Designing a minibinder against ribosomal protein uL14

The target was large ribosomal subunit protein uL14 from Thermoproteota.

Target sequence: MAKRGGPRTVGVPWRFHLTPGIFMNSLVNVADNSGAKVVKVIGVVGHYSKNVHRRIPGVSVGDMVVVSVQEGKPEMRKQILRAIVVRQRRPFRRPDGTWVAFEDNAVVIVTEEGQVKGTEVHGPVAMEAAQRWPQVASIATMII

Starting binder sequence: SDDDEEAERRRLRRFEEVRRRARREGRRLGLDPKKMEVVIILPDEDPERAEFVFRVRQRDGKRWRRYEVTLR

A model of the two together, with the target as the first chain:
């Protein structure tokens, strides 16, 4: 992890420049045991831009998104929930120059405050998501 | 630019090749291909090297193992 003398990260959105691999209306897997299995991304939380030049928001690991449940338990279907992206299939570059890719696109279901609904995450969780969201890290079985 | 797009296409082809290699190695290790979970890591400074991580069945459940491979 960068220390003093590394790239200036304060006030610089380097972490938000991860290669986006998920877009609006993308269908993504749910990696936790919350009851949802497949969701559709319908919004991005906390990444509001006053600038219209950012009118096509890409989504990457570590982002909080608004999702609509497409498959899962009957009582969960069509619900609008928040989720954290924990895996993305499209390779993204880390600050150390490494490129990382997961096998699928996946999220975990959370509350508006970022508290997880499930008790376990199936599969790996990207380090970017675990670092931003401690509650996600607490239910992760492997962080990569 | 055309150079940036070509670099992206080349990188994506490398990732797909590593995915195929990882699945082949998982079969050699006796892993169920439908239950394999693969993470691919390519260090920038050595394009010939890759890592991938499998889910490996253990006596008390599933464990994650990290493997390094050399690409050609």
């Amino acid at each position: 992890m960068a220390k003093r003398g590394g790239p200036r990260t304060v006030g610089v959105p380097w972490r938000f420049h991860l290669t986006p691999g998920i877009f609006m209306n993308s269908l993504v897997n749910v990696a936790d045991n919350s009851g949802a299995k497949v969701v559709k991304v319908i919004g991005v939380v906390g990444h509001y831009s006053k600038n219209v030049h950012r009118r096509i928001p890409g989504v990457s690991v570590g982002d909080m998104v608004v999702v609509s449940v497409q498959e899962g338990k009957p009582e969960m279907r069509k619900q609008i929930l928040r989720a954290i992206v924990v895996r993305q299939r499209r390779p993204f570059r880390r600050p150390d120059g490494t490129w990382v890719a997961f096998e699928d696109n996946a999220v975990v279901i959370v509350t508006e405050e970022g508290q997880v609904k499930g008790t376990e995450v199936h599969g790996p969780v990207a380090m970017e998501a675990a670092q931003r969201w401690p509650q996600v890290a607490s239910i992760a079985t492997m962080i990569i | 630019s055309d150079d940036d797009e070509e670099a992206e296409r080349r990188r994506l082809r490398r990732f797909e090749e590593v995915r195929r290699r990882a699945r082949r190695e998982g079969r050699r290790l006796g892993l169920d291909p439908k239950k394999m979970e693969v993470v691919i890591i390519l260090p920038d400074e050595d394009p010939e090297r890759a890592e991938f991580v499998f889910r490996v069945r253990q006596r008390d459940g599933k464990r994650w193992r990290r493997y390094e491979v050399t690409l050609r």

Every structure and every effect on binding described here was computed, not measured in an experiment.

The first design made the swap W64→V in a binder loop, and its predicted affinity matched that of the starting binder, which remained the template for further swaps. The tryptophan had rested against the target's G123, P124 and M142. The smaller valine reached only M142, and the binder's V53 lost touch with the target's M142 and I144. Those contacts appeared to be dispensable here.

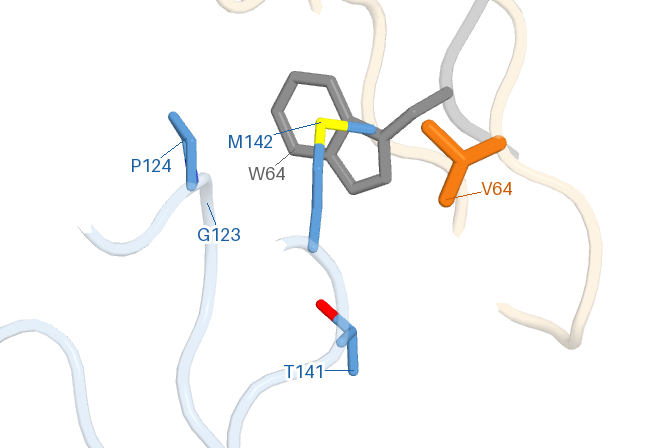
W64→V beside the target's G123, P124, T141 and M142, with the old side chain gray, the new one orange and target residues blue. In every panel, a dashed line is a polar contact in that particular model; the text counts only contacts that most of the models share.

With P43→L, in the binder's first strand, modelled binding paralleled the template's, and the swap was not kept. Proline and leucine alike only grazed the target's T98. The binder's L42 settled against the target's W99 and its E45 formed a salt bridge with the target's R93, but its V53 left the target's M142 and I144. Gains and losses may have cancelled.

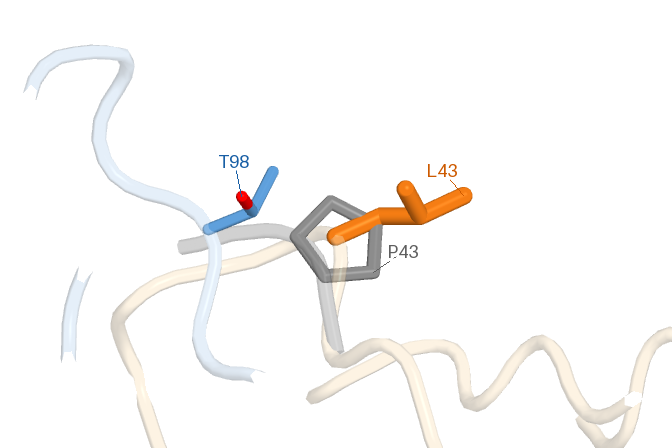
P43→L near the target's T98.

As far as predicted binding went, E16→R in the binder's first helix was neutral, and the template stood. The glutamate had formed a salt bridge with the target's R89, whereas the arginine found no lasting partner. Exposed ion pairs compete with water and often contribute little, which may explain why this one could be spared.

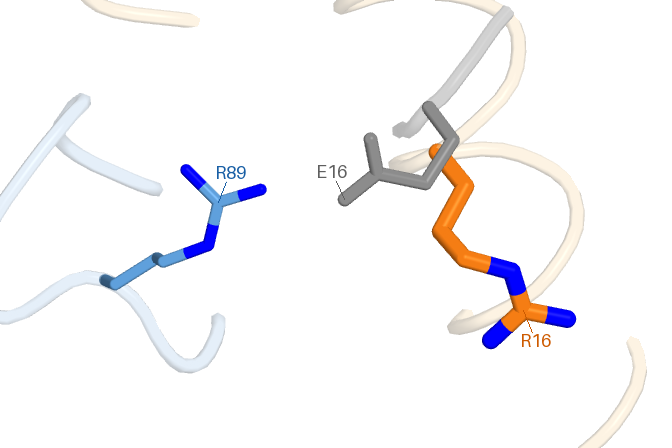
E16→R near the target's R89.

Against the target, V38→I, R55→Y and E68→R together made for a better predicted binder, which became the template. In the binder's first strand, I38 kept valine's backbone hydrogen bond and side-chain contact with the target's E103. R68, in the third strand, stayed clear of the target, as the glutamate had. In the second strand, Y55 replaced an unengaged arginine and lay against the target's M142 and I144, displacing the binder's V53 as their partner. An aromatic ring suits such nonpolar side chains, though no single swap could be credited.

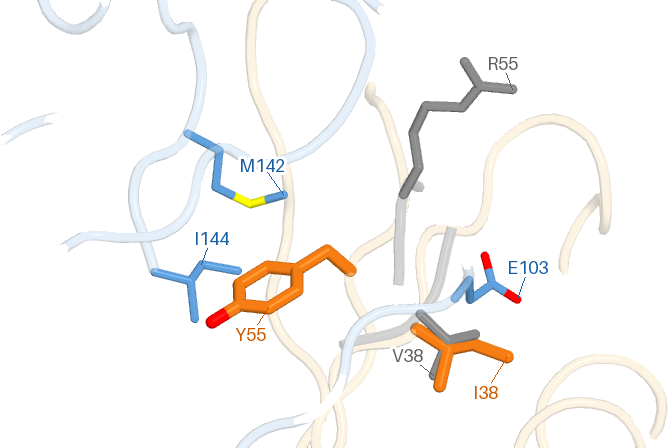
V38→I and R55→Y with the target's E103, M142 and I144.

The computed consequence of R19→Y, in the first helix, was a loss of binding, so the swap was rejected. The binder's arginine had lain along the target's R89, despite their like charges, and hydrogen-bonded to the backbone of R89 and F102. Tyrosine bonded to the backbone of the target's F102 and E103 and leaned on E103, but let go of R89. Arginine's long, flexible side chain, rich in hydrogen-bond donors, probably fitted this site better.

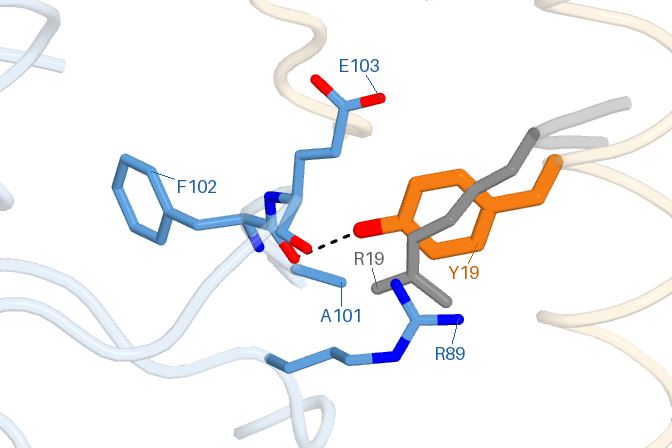
R19→Y with the target's R89, A101, F102 and E103.

I40→F, in the first strand, yielded a binder expected to grip less firmly than the template, and it was dropped. Both residues made a backbone hydrogen bond with the target's A101. The phenylalanine also pressed against A101, while the binder's E37 moved away from the target's E103 and P124. The ring may have been too bulky for a place where two backbones meet.

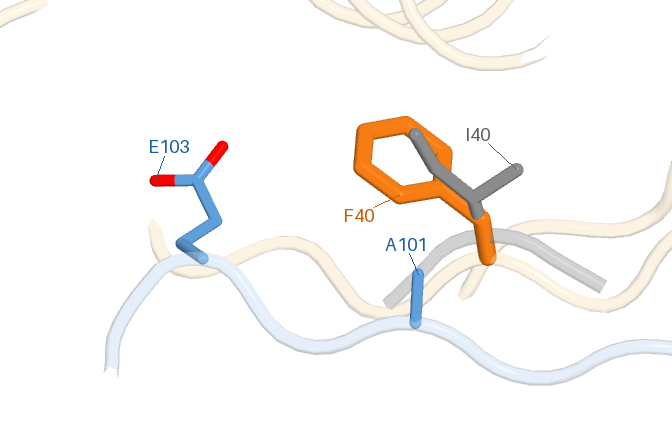
I40→F with the target's A101 and E103.

The affinity predicted for L12→Y with R57→T was about equal to the template's, so neither was kept. In the first helix, tyrosine gave up leucine's contacts with the target's R90 and P91. In the second strand, threonine touched and hydrogen-bonded to the target's H122, where arginine had been idle. One effect may have offset the other.

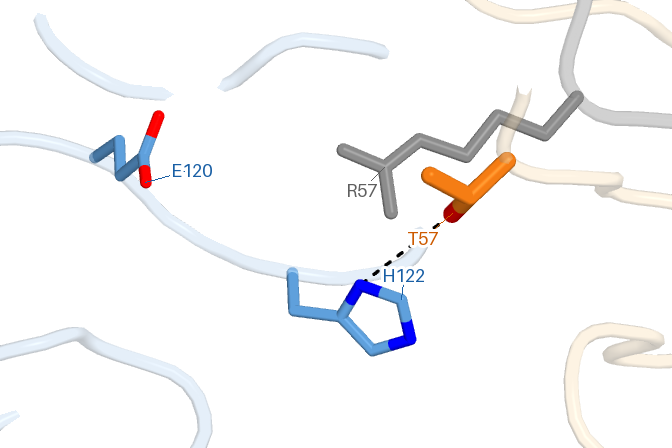
R57→T near the target's E120 and H122.

A design with R49→E in the second strand and R59→E in a loop ran level with the template in modelled binding and was set aside. Neither binder position engaged the target before or after, consistent with the small effect of reversing both charges.

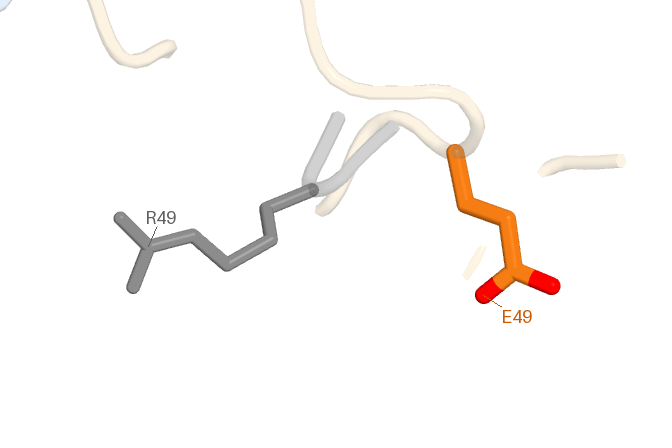
R49→E, with the old binder laid onto the new pose and no target residue close enough to draw.

For predicted binding, L31→F in a loop and D46→S in the first strand were jointly beneficial, and this design became the template. Neither position had a stable contact with the target, before or after. Elsewhere, the binder's W64 regained contact with the target's P124, while its E37 left P124. Two like-charge approaches also disappeared, between binder R23 and target R89 and between binder E37 and target E103. Reduced repulsion may have helped, but the contacts did not show how the swaps brought it about.

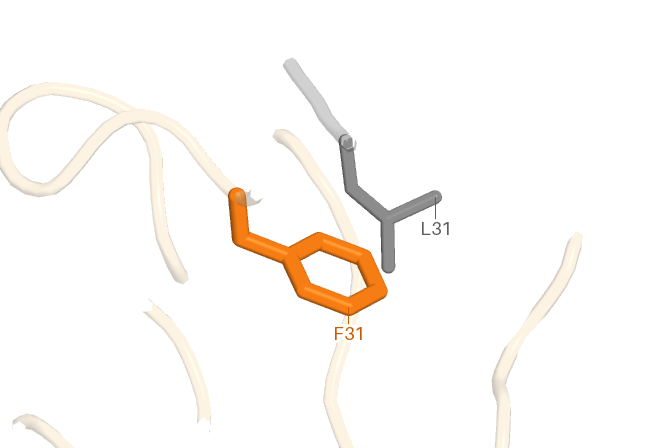
L31→F, with no target residue close enough to draw.

Combining R11→I and F15→Y in the first helix with V39→M in the first strand made for a far worse predicted binder, which was discarded. I11 kept the contact with the target's W99 and added P91. Y15 held the target's P91 and A101 but lost W99, while M39 retained valine's target partners, F102, P124 and I144. The binder's E16 and R19 both released the target's R89, although R19 gained a salt bridge with the target's E103. A hydroxyl in a nonpolar patch or a longer side chain at 39 could have unsettled the fit, but the swaps were not tested separately.

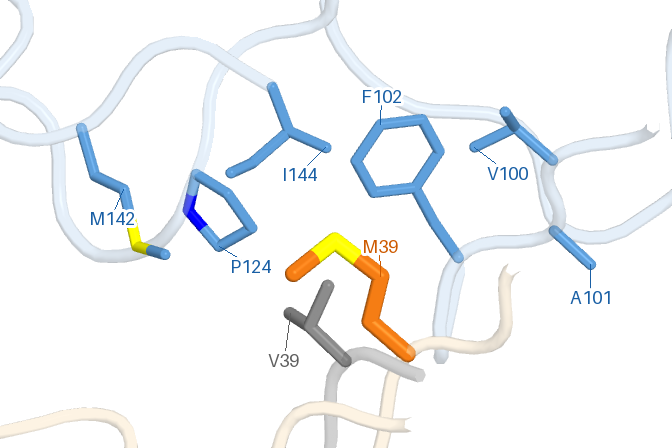
V39→M among the target's V100, A101, F102, P124, M142 and I144.

For R19→N with E45→Y, the computed result was a loss, and the template stayed. Binder position 45, in the first strand, was unengaged with either residue. The short asparagine kept none of arginine's contacts with the target's R89 and F102. The binder's E16 also lost its bridge to R89, and its I38 lost side-chain contact with the target's E103. Given the earlier tyrosine result, removing R19 was the likelier cause.

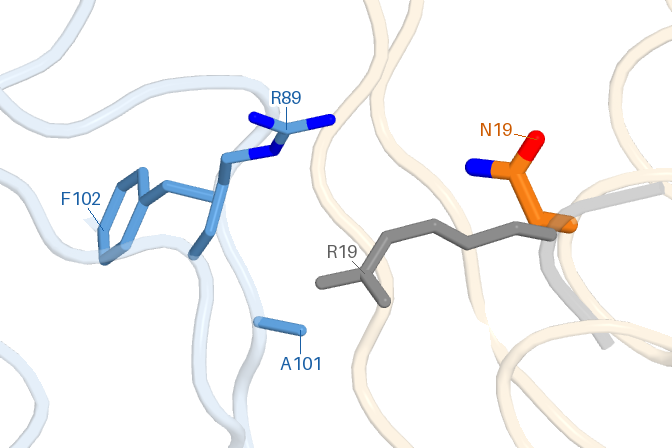
R19→N near the target's R89, A101 and F102.

R23→E with E37→L yielded a binder predicted to hold about as firmly as the template, and it went no further. The first swap, in the first helix, removed a salt bridge to the target's E103. The second, in the first strand, exchanged a hydrogen bond to the target's H122 for nonpolar contact with its E103 and P124. Either the polar links mattered little or the leucine made up for them.

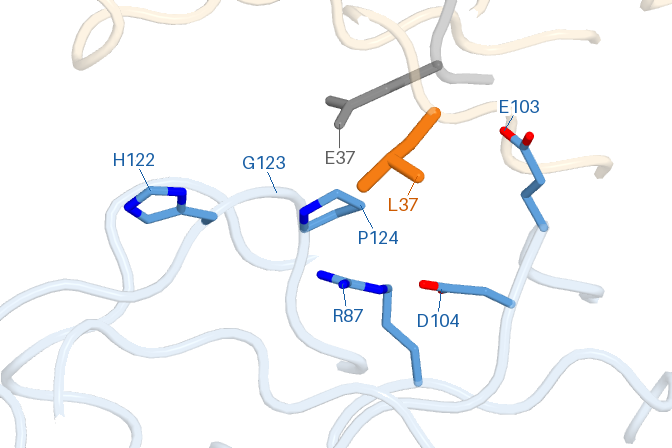
E37→L with the target's R87, E103, D104, H122, G123 and P124.

The modelled affinity conferred by F15→M, E37→Y and I40→T was close to the template's, and they were not adopted. Methionine kept phenylalanine's contacts with the target's P91, W99 and A101 and added V100, suggesting that a flexible nonpolar side chain could also fill this patch. Y37 traded the bond to the target's H122 for contact with P124, which the binder's W64 lost. T40, branched and compact like isoleucine, preserved the backbone bond to the target's A101.

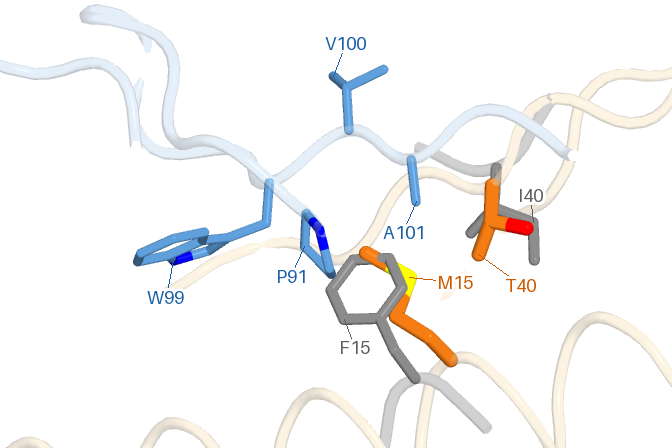
F15→M and I40→T with the target's P91, W99, V100 and A101.

A design carrying R19→Q and L42→R underperformed the template in predicted binding and was rejected. In the first strand, R42 kept leucine's backbone hydrogen bond to the target's W99. Glutamine merely brushed the target's E103, losing the links to R89 and F102, and the binder's E16 again parted from R89. This fitted a need for arginine at 19, though the new charge at 42 might also have hurt.

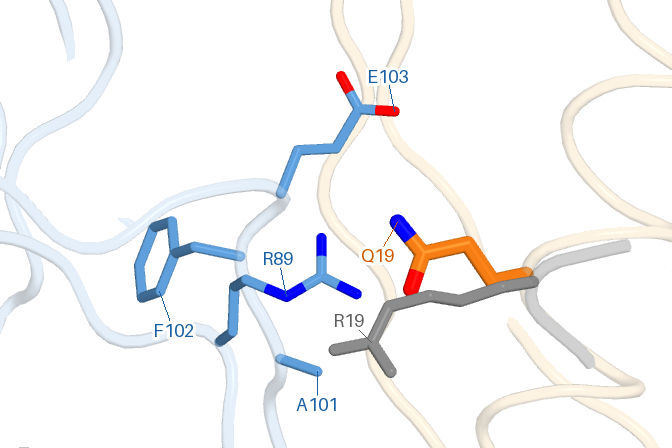
R19→Q with the target's R89, A101, F102 and E103.

As far as computed binding went, L42→I with Y55→F was detrimental, and both were dropped. I42 maintained the backbone bond to the target's W99. Lacking tyrosine's hydroxyl, F55 touched the target's I144 but no longer M142, and the binder's I41 came away from the target's T98. Either the shorter reach at 55 or the altered branching at 42 could have been responsible.

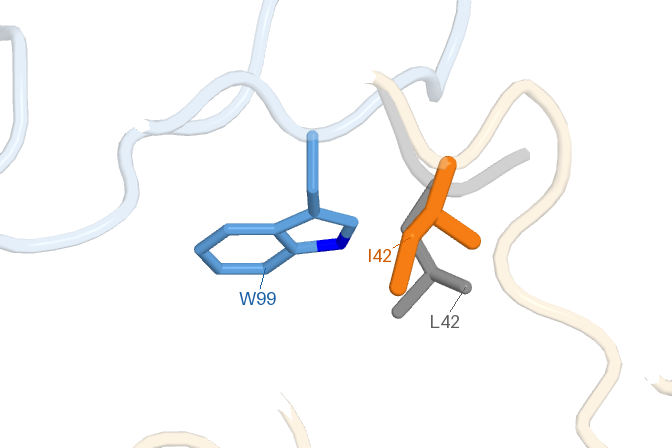
L42→I beside the target's W99.

Tried again on the current template, P43→L made for a far better predicted binder and was carried forward. Proline had skimmed the target's G97 and T98, and leucine only skimmed T98, so its own contacts explained little. Around it, the binder's L42 came to rest on the target's W99, although its I41 left T98. The binder's R19 gained a salt bridge with the target's E103, and I38 now bonded to E103 backbone to backbone. Proline restricts the backbone and lacks an amide hydrogen, so removing it may have let the strand pair more comfortably. Since the same swap had been neutral earlier, its value apparently depended on the intervening changes.

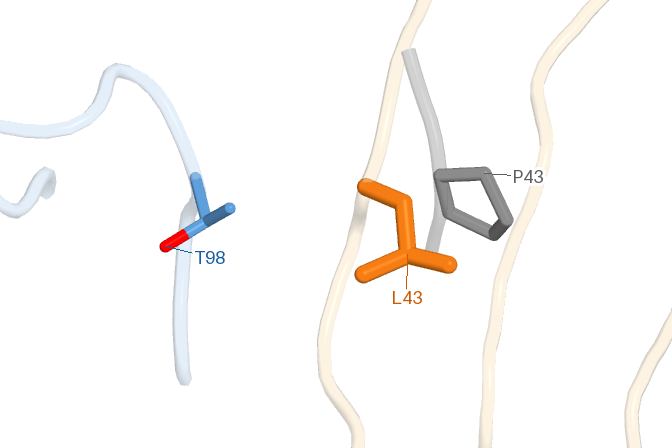
P43→L near the target's T98, with the old binder laid onto the new pose.

R11→V with I40→T made no appreciable difference to modelled binding, leaving the template in place. Valine touched the target's W99 as arginine had, suggesting that this contact needed no charge. Threonine again preserved the backbone hydrogen bond with the target's A101.

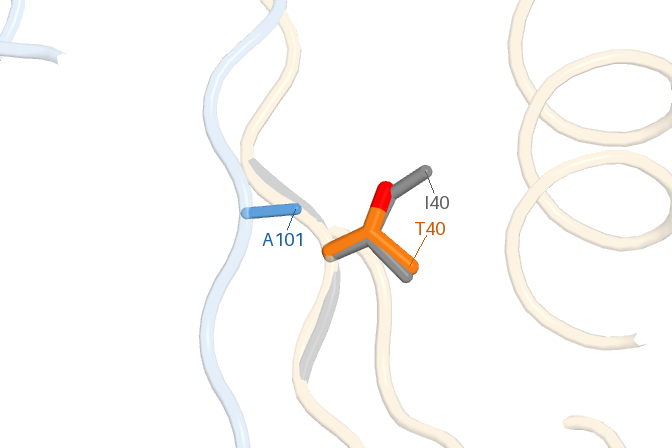
I40→T beside the target's A101.

L43→V with E45→I yielded a binder expected to grip far less firmly, and it was discarded. I45 lost glutamate's faint contact with the target's W99, and the binder moved on the target. V43, replacing a leucine that had grazed T98, now made a backbone bond to the target's W99, while the binder's L42 bonded to the target's A101. The binder's I38 lost the target's E103, and its I41 took over from V39 against the target's F102. The strand seemed to have slipped into a poorer register, though either swap could have caused that.

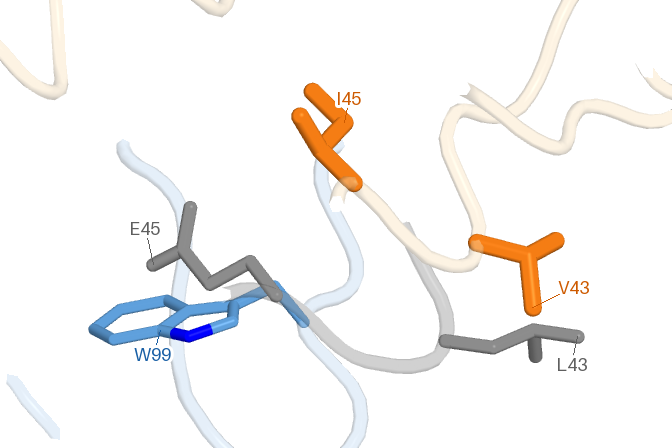
L43→V and E45→I near the target's W99, with the old binder laid onto the new pose.

The predicted affinity with R11→L, E37→R and I41→M trailed the template's, so none was retained. L11 still touched the target's W99. R37 grazed only the target's G123, where glutamate had also skimmed H122 and P124. In the first strand, M41 leaned on the target's V100, replacing isoleucine's light contacts across T98, W99, V100 and I144. These small changes did not clearly explain the loss.

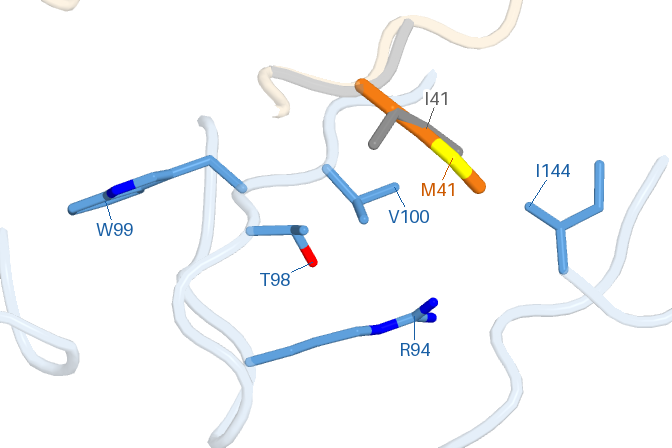
I41→M with the target's R94, T98, W99, V100 and I144.

The best design overall carried L31→F, V38→I, P43→L, D46→S, R55→Y and E68→R. It was predicted to bind far better than the starting binder, with a confidently modelled interface.

Final binder sequence: SDDDEEAERRRLRRFEEVRRRARREGRRLGFDPKKMEIVIILLDESPERAEFVFYVRQRDGKRWRRYRVTLR

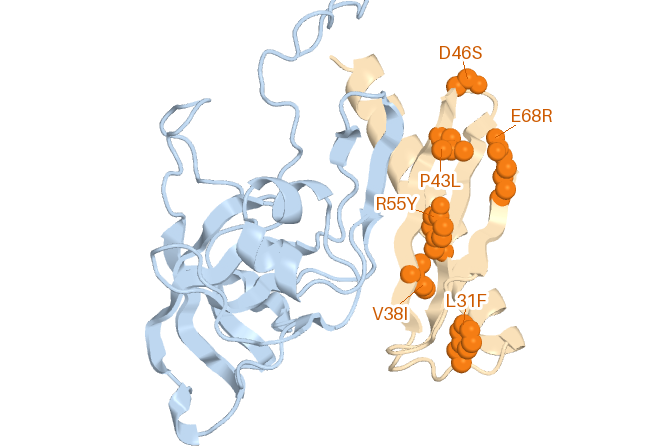
The whole final complex, with the target pale blue, the binder pale orange and side chains that differ from the start as orange spheres.

For this target, the predictions favor a binder strand that pairs in register with the target's backbone, binder positions 38, 40 and 42 meeting E103, A101 and W99. They favor a compact, branched side chain at 40, leucine at 42 and, in the final background, leucine at 43. Nonpolar side chains suit binder position 39, against the target's F102, P124 and I144, and position 15, against its P91, W99 and A101. Tyrosine at 55 accompanied a gain, although its contacts were not among those holding the final interface.

Of the charged binder residues, the predictions most clearly favor R19, which reaches the backbone of the target's R89 and F102 and the side chain of E103. The salt bridges from binder positions 16 and 23 appear more negotiable, as do the side chains at 11 and 64. The predictions argue against replacing R19, placing a bulky ring at 40, or making swaps that shift the strand's register.